The starting design is a 118-residue nanobody (VHH) set against a largely helical patch of a DUF7344 domain-containing protein from Haladaptataceae. All structures and binding effects described here, however plausible, are computed rather than measured.

Target sequence: MKTPNDQQTLSPDTVFDVLRNPRRQFVLAYLRQQNHPVTLTELARQTTAWEADVPVSEVDEESMKPVYTSLSHAQLPKLVDHGLLEYTSDDRRTVDTTGRMRILEADFDFTALVEPQRYYTE

Starting nanobody: EVQLVESGGGLVQPGGSLRLSCTASGMTSDIIFMGWYRQAPGNQRELAATISRNGGTIYADSVKGRFTISRDKNTVYLQMNSLKPEDTAVYYCHLVTYETFDSHLDYWGQGTQVTVSS

Here is the predicted structure of the unmutated complex.
Amino acid sequence: MKTPNDQQTLSPDTVFDVLRNPRRQFVLAYLRQQNHPVTLTELARQTTAWEADVPVSEVDEESMKPVYTSLSHAQLPKLVDHGLLEYTSDDRRTVDTTGRMRILEADFDFTALVEPQRYYTE
Amino acid sequence: EVQLVESGGGLVQPGGSLRLSCTASGMTSDIIFMGWYRQAPGNQRELAATISRNGGTIYADSVKGRFTISRDKNTVYLQMNSLKPEDTAVYYCHLVTYETFDSHLDYWGQGTQVTVSS
Repeated sequence: MKTPNDQQTLSPDTVFDVLRNPRRQFVLAYLRQQNHPVTLTELARQTTAWEADVPVSEVDEESMKPVYTSLSHAQLPKLVDHGLLEYTSDDRRTVDTTGRMRILEADFDFTALVEPQRYYTE
Repeated sequence: EVQLVESGGGLVQPGGSLRLSCTASGMTSDIIFMGWYRQAPGNQRELAATISRNGGTIYADSVKGRFTISRDKNTVYLQMNSLKPEDTAVYYCHLVTYETFDSHLDYWGQGTQVTVSS
């Protein structure tokens, strides 16, 4: 009945729950483009730049703080709990993608969820 | 205010087809997902199909291969083929919009009855 492969795929309801949060959408889209673990600080910087629609070089530290807090306390733990990401340091300050995330990408092209056009369409 | 207008339900024989539509208006923020949940008598409301603003689709396992969701601007269509008695339910249009970068809002239609007679 149940096999290890069933645990590598997420139910449709879980996929929807994960992907309906815009910050989580961006985090997953960004991390899939990386070939290495990413620090929480870098992830927060990239996410803040995306949300503000500015170059990463223009991100100020005050605007990063709430994003860092959200990633650290809410969004990354949820993604790790679903097995899409893993912490790669004992202090939980670096993350990387997992094989389960690669399976999610194969079944669902979630990179189509992140739209740069929000800035230009309204 | 956000409004969802549903149509297309009805009575059909097993093996038949129906097409549902839902048009959303009054949004002040971007659509994240739009689609359909269904609720059979005595059961919890469950996802049937949903489509993202970029065209990504998510289907419940019970409808894959038989249902197709599509979107034209603010209108979504659910083509339901090879209908079975277990597809009998009230189908609710479901809209998810952006609220903040870290939150979303859900809106629900009034529901349309689909009955597949045995």

Numbering is sequential along each chain and follows no antibody scheme. The binder's Phe33 (CDR1), Thr50 and Ile58 (CDR2), and His94 and Val96 (CDR3) gather around target Phe16. Further along CDR3, Asp102 and His104 meet a polar stretch of the target that includes Arg20, Asn21 and Arg23. In CDR2, Arg53 and Asn54 reach the target's Ala112, Leu113 and Glu115. Each variant is compared with its parent, the best design up to that point.

## Variant 1: V96E

Val96 in CDR3 rests against target Phe16. For V96E, the model expects binding to fall sharply. No reliable pose emerges, plausibly because a carboxylate is costly to bury beside an aromatic ring.

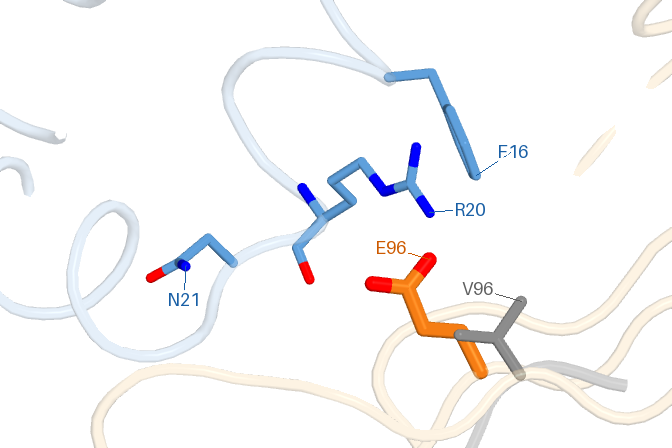
V96E near target Phe16, Arg20 and Asn21, with the old side chain gray, the new one orange and target residues blue. In every panel, a dashed line is a polar contact in that particular model; the text counts only contacts that most of the models share.

## Variant 2: R53I/F101K

Arg53 in CDR2 forms a salt bridge with target Glu115 and lies near target Arg118. Phe101 in CDR3 contacts the target's Trp50 and Glu51 and shares a backbone hydrogen bond with its Arg23. The predicted affinity of R53I/F101K comes out behind the parent's. Its placement is uncertain, and losing either the ion pair or the aromatic packing could be responsible.

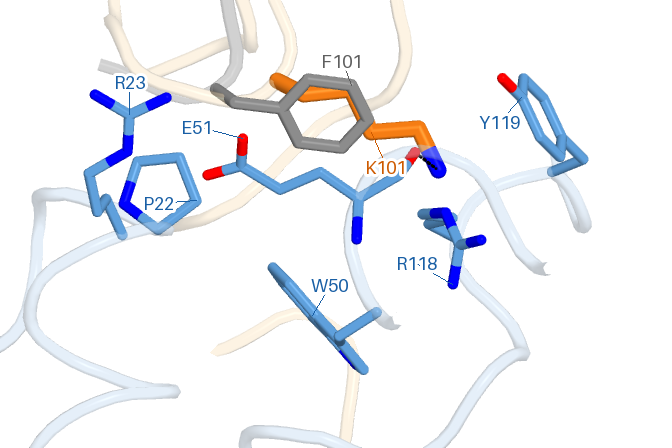
F101K with target Arg23, Trp50 and Glu51.

## Variant 3: I58V/D102L

Ile58 in CDR2 touches target Pro12, Val15, Phe16 and Phe108. Asp102 in CDR3 pairs with the target's Arg23 and hydrogen-bonds to its Asn21, Ser70 and Gln75. Under I58V/D102L, predicted binding is worse. The complex is not dependably modelled. Valine offers less nonpolar surface and leucine cannot make aspartate's polar contacts, so both may contribute.

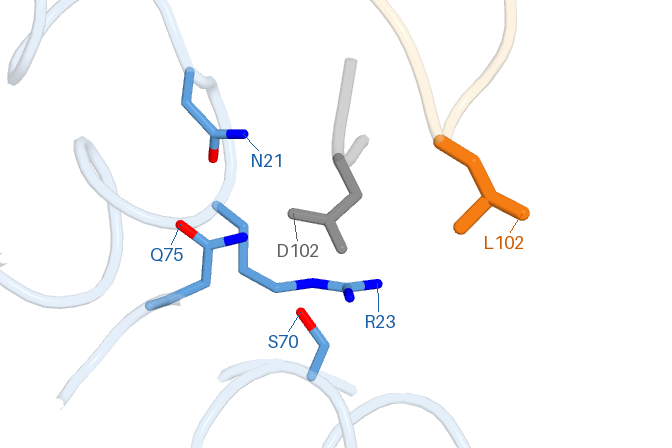
D102L laid onto the parent's pose, with target Asn21, Arg23, Ser70 and Gln75.

## Variant 4: G56Y

Gly56 in CDR2 only grazes target Phe108. The G56Y variant's affinity is estimated to be close to that of the parent, which is retained. Tyrosine reaches target Val15, Leu19 and Phe108, but binder Ile58 loses Phe108 and binder Asp102 loses a hydrogen bond to target Asn21. The gains and losses may cancel.

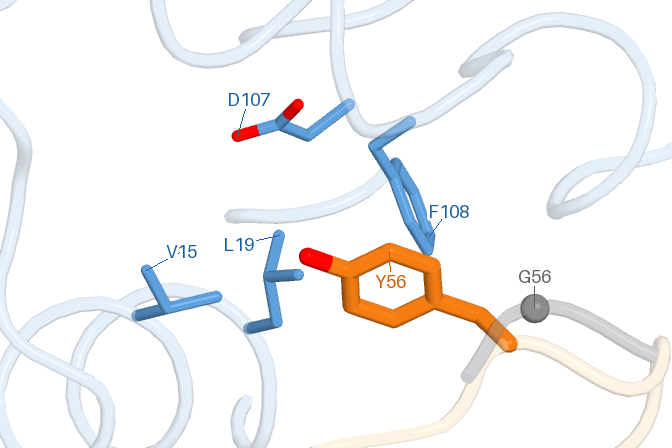
G56Y with target Val15, Leu19, Asp107 and Phe108.

## Variant 5: F33Y

Phe33 in CDR1 lies against target Phe16, Leu19 and Arg20. With F33Y, the modelled complex seems far more loosely bound. No convincing pose is found. Tyrosine adds only a hydroxyl, which suggests that this site lacks the room or the hydrogen-bonding partner for one.

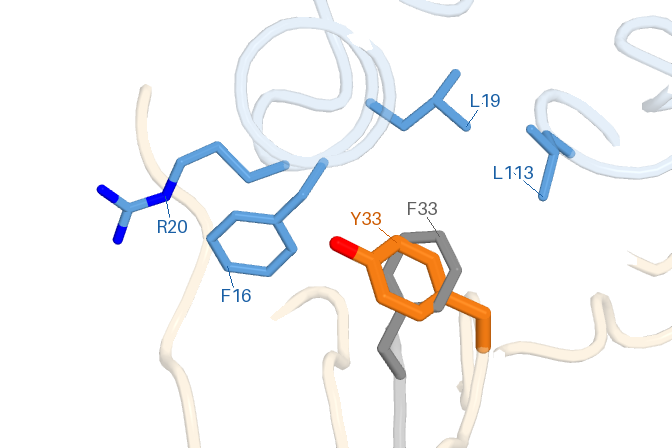
F33Y with target Phe16, Leu19, Arg20 and Leu113.

## Variant 6: I32Y/F33K

In CDR1, Ile32 contacts target Arg20 and Pro22, while Phe33 covers target Phe16, Leu19 and Arg20. Carrying I32Y/F33K, the binder is predicted to attach much less firmly. Its position is unresolved. Lysine would put a positive charge beside nonpolar residues and an arginine, a likely penalty, although the bulkier Tyr32 may share the blame.

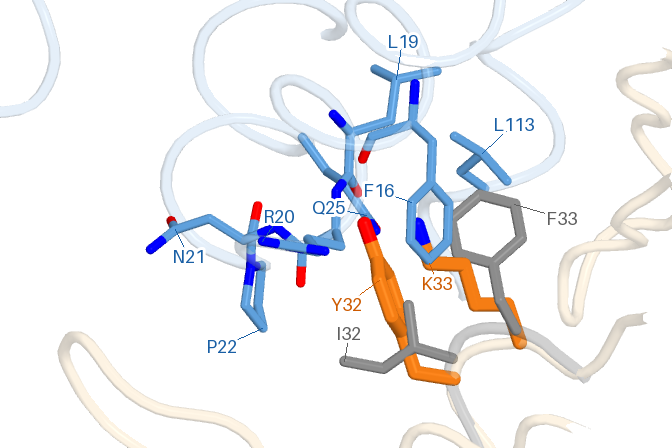
I32Y/F33K laid onto the parent's pose, with target Phe16, Leu19, Arg20 and Pro22.

## Variant 7: G56V/F101W

Binder Gly56 skims target Phe108, and binder Phe101 meets target Arg23, Trp50 and Glu51. For G56V/F101W, the model expects binding to rise, and this variant becomes the parent.

Val56 now contacts target Leu113. Trp101 keeps the backbone bond to target Arg23 and lies against target Glu51 and Tyr120. Framework residues Leu47 and Asp61 gain contacts with target Phe16 and Pro12, respectively, while binder Asp102 loses a hydrogen bond to target Asn21. Broader packing probably helps, but neither replacement can be credited alone.

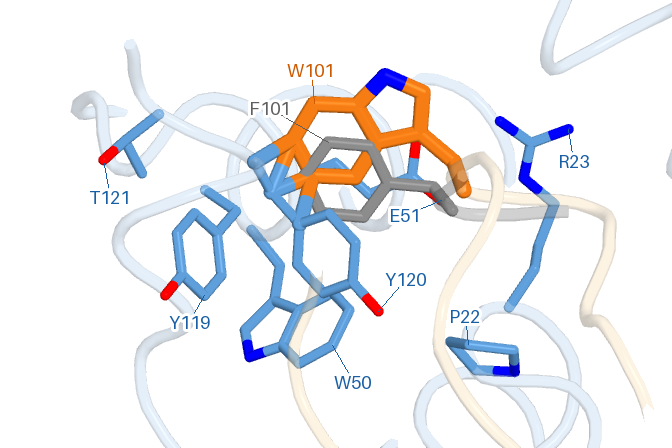
F101W with target Arg23, Trp50, Glu51 and Tyr120.

## Variant 8: I32L

In the new parent, Ile32 of CDR1 rests on target Pro22. The computed affinity of I32L comes out behind the parent's. Leucine touches the same proline, so the contacts do not explain the decline.

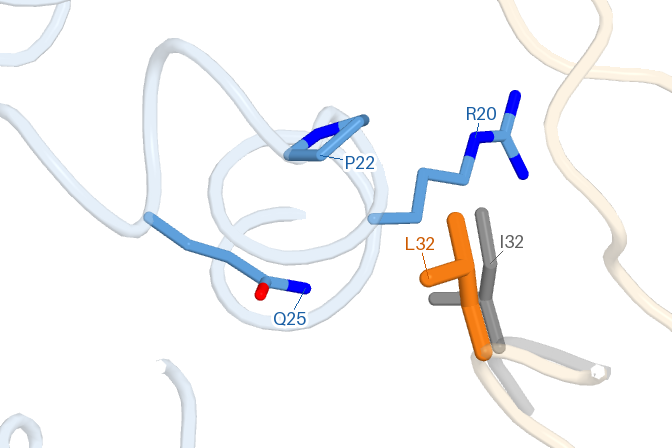
I32L with target Arg20, Pro22 and Gln25.

## Variant 9: I58L

Binder Ile58 sits among target Pro12, Phe16 and Phe108. Under I58L, predicted binding is far worse. No trustworthy pose results. Because leucine is the same size and similarly hydrophobic, the fit probably depends on shape, particularly isoleucine's branch next to the backbone.

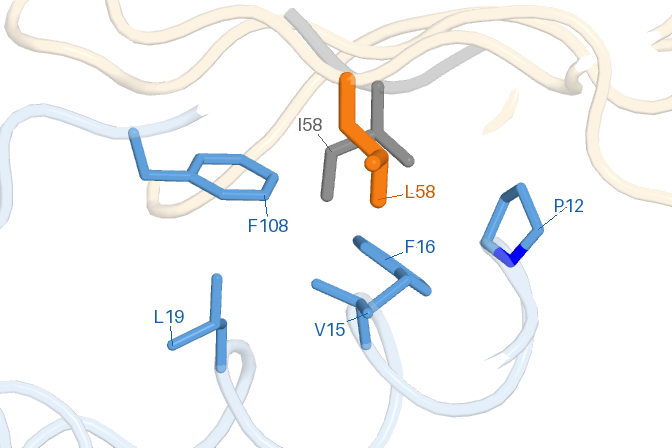
I58L with target Pro12, Val15, Phe16 and Phe108.

## Variant 10: D30Q/I58S

Asp30 in CDR1 brushes target Gln117 and Tyr119, whereas binder Ile58 nestles against target Pro12, Phe16 and Phe108. The D30Q/I58S variant's affinity is estimated to be much lower than the parent's. The binder cannot be placed with confidence. A small, polar serine in this hydrophobic cluster is the likelier cause, though its effect is not isolated.

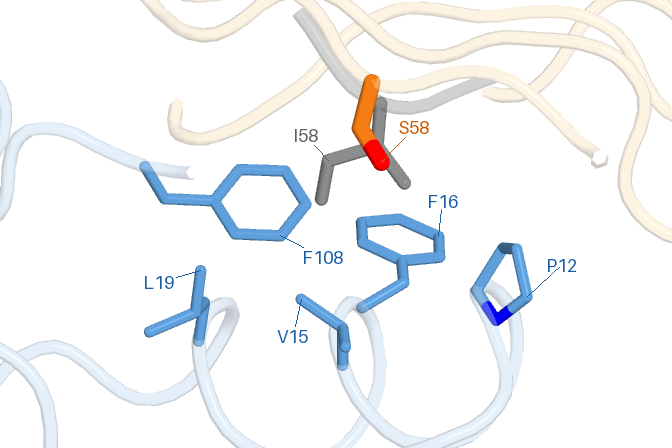
I58S laid onto the parent's pose, with target Pro12, Val15, Phe16 and Phe108.

## Variant 11: S103G

Ser103 in CDR3 makes only glancing contact with target Asn21 and Pro22. With S103G, the modelled complex seems more tightly bound, and the replacement is carried forward.

Glycine itself lightly touches target Asn21, Pro22 and Arg23, and the larger changes lie elsewhere. Binder Tyr98 leaves target Pro22 to pack against and hydrogen-bond with target Glu51. Binder Phe33 loses target Leu19, binder Trp101 loses its backbone bond to target Arg23, and framework Glu46 approaches the like-charged target Asp13. Glycine's flexibility may let the loop settle better, but these mixed changes offer no clear explanation.

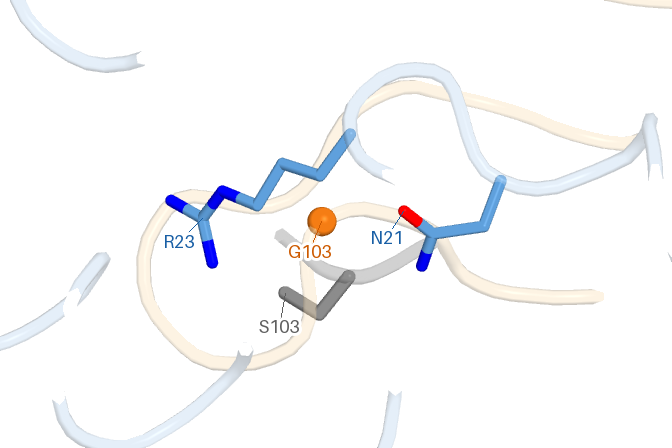
S103G with target Asn21 and Arg23, the earlier binder laid onto the new pose.

## Variant 12: R53S

In this parent, Arg53 of CDR2 lacks its original salt bridge and merely grazes target Gln117. Carrying R53S, the binder is expected to attach with about equal firmness, so the parent stays. Serine brushes target Arg118, and binder Glu46 is no longer close to target Asp13. Position 53 appears to contribute little in this pose.

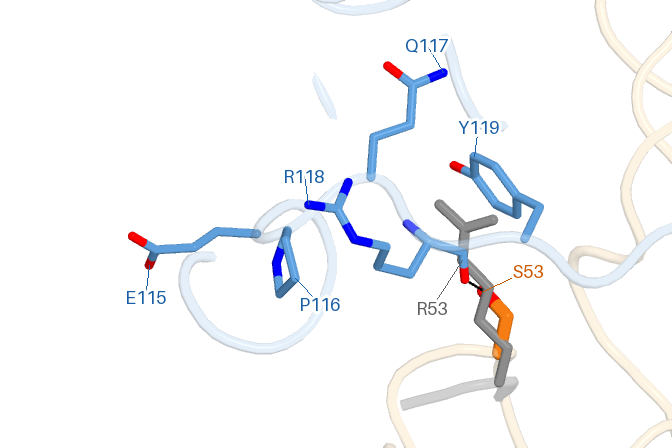
R53S with target Glu115, Gln117 and Arg118.

## Variant 13: S29V

Ser29 in CDR1 has no persistent contact with the target. For S29V, the model expects binding to fall steeply. Valine makes no lasting contact either, but the pose shifts. Binder Tyr98 loses its hold on target Glu51, while binder Ile58 and Val96 gain target Val15 and Phe16, respectively. The effect is presumably indirect, perhaps through the conformation of CDR1.

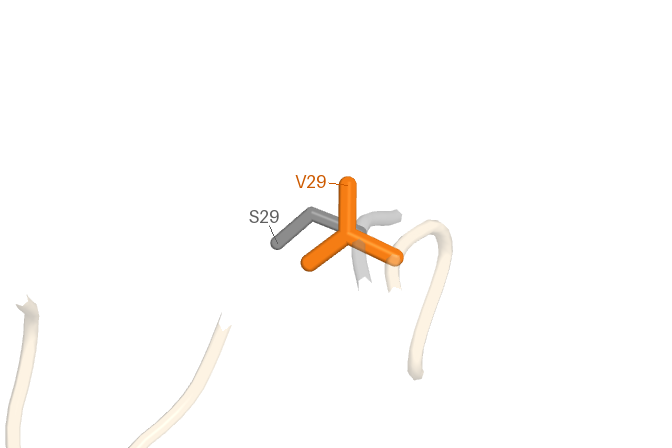
S29V, the earlier binder laid onto the new pose, with no target residue near enough to draw.

## Variant 14: E99R/D102S

In CDR3, Glu99 lightly touches target Arg23, and Asp102 makes backbone hydrogen bonds to target Asn21, Ser70 and Gln75. The predicted affinity of E99R/D102S comes out far behind the parent's. No settled pose is obtained. Removing two negative charges and adding a positive one probably suits this arginine-rich surface poorly, though the two replacements cannot be separated.

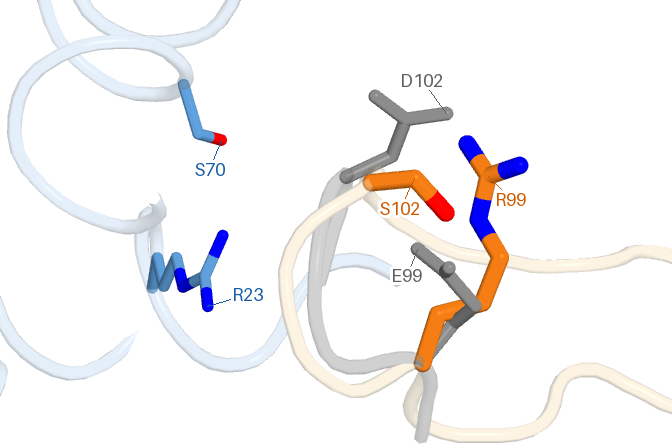
E99R/D102S laid onto the parent's pose, with target Arg23 and Ser70.

## Variant 15: H104E

His104 in CDR3 lies against target Arg20 and Asn21 and hydrogen-bonds to the latter. Under H104E, predicted binding is better, and the variant becomes the parent.

Glutamate preserves those contacts and adds salt bridges to target Arg20 and Arg24, making charge complementarity the likely reason. Binder Phe33, Ile58 and Tyr98 also regain target Leu19, Val15 and Pro22, respectively. Target Asp13 loses both its like-charge neighbour, binder Glu46, and a hydrogen bond to the backbone of binder Leu47. Tyr98 no longer hydrogen-bonds to target Glu51.

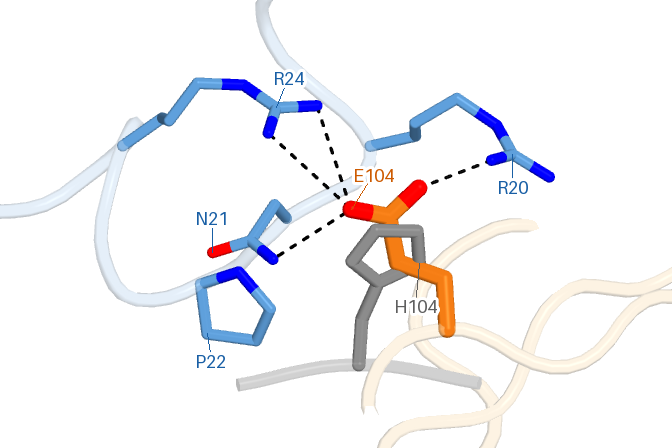
H104E with target Arg20, Asn21, Pro22 and Arg24.

## Variant 16: N54S

Asn54 in CDR2 skims the target from Ala112 to Pro116. The N54S variant's affinity is estimated to be lower than the parent's. Serine forms a hydrogen bond to the backbone of target Ala112, which may not make up for asparagine's wider spread of light contacts.

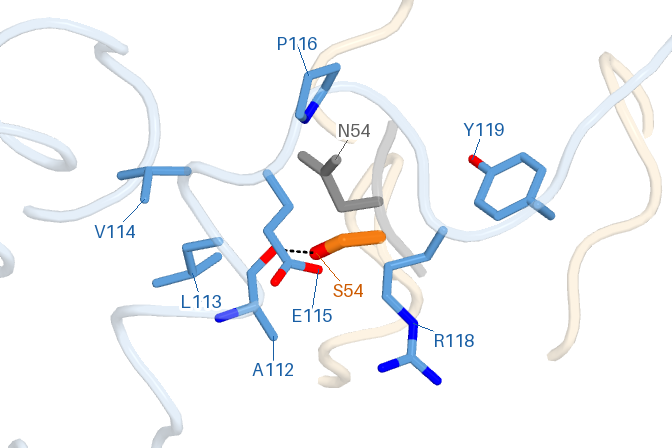
N54S with target Ala112, Leu113, Val114, Glu115 and Pro116.

## The final design and the target's preferences

The best design overall is G56V/F101W/S103G/H104E. It is predicted to bind far better than the starting nanobody, with a confidently modelled interface.

Final sequence: EVQLVESGGGLVQPGGSLRLSCTASGMTSDIIFMGWYRQAPGNQRELAATISRNGVTIYADSVKGRFTISRDKNTVYLQMNSLKPEDTAVYYCHLVTYETWDGELDYWGQGTQVTVSS

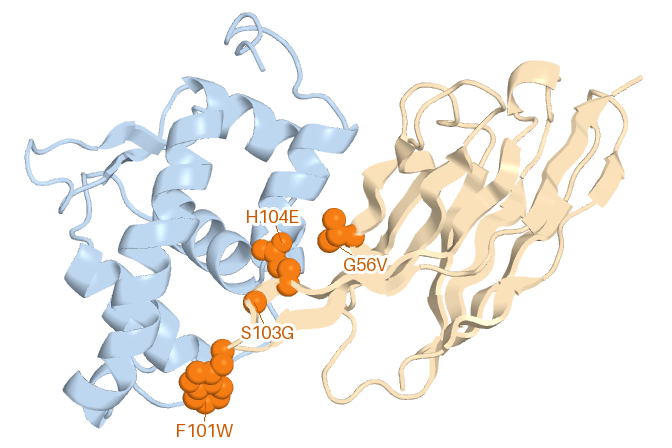
The whole final complex, with the target pale blue, the binder pale orange and the side chains that differ from the start as orange spheres.

The predictions favor a closely fitted, largely nonpolar enclosure for target Phe16, formed by binder Phe33, Tyr37, Leu47, Thr50, Ile58 and His94. Phenylalanine at 33 and isoleucine at 58 appear especially important, since even their close relatives fare far worse. Binder Val56 extends this patch to target Phe108 and Leu113, although its benefit is seen only together with Trp101.

Beside this patch, the predictions favor acidic side chains facing the target's arginines: binder Glu104 pairs with Arg20 and Arg24, and binder Asp106 with Arg20. They also prefer glycine at binder position 103 and the original Ser29, Ile32 and Asn54, while position 53 tolerates serine. They argue against glutamate at 96, against making positions 99 and 102 jointly more positive, and against added polarity or altered branching in the side chains around target Phe16.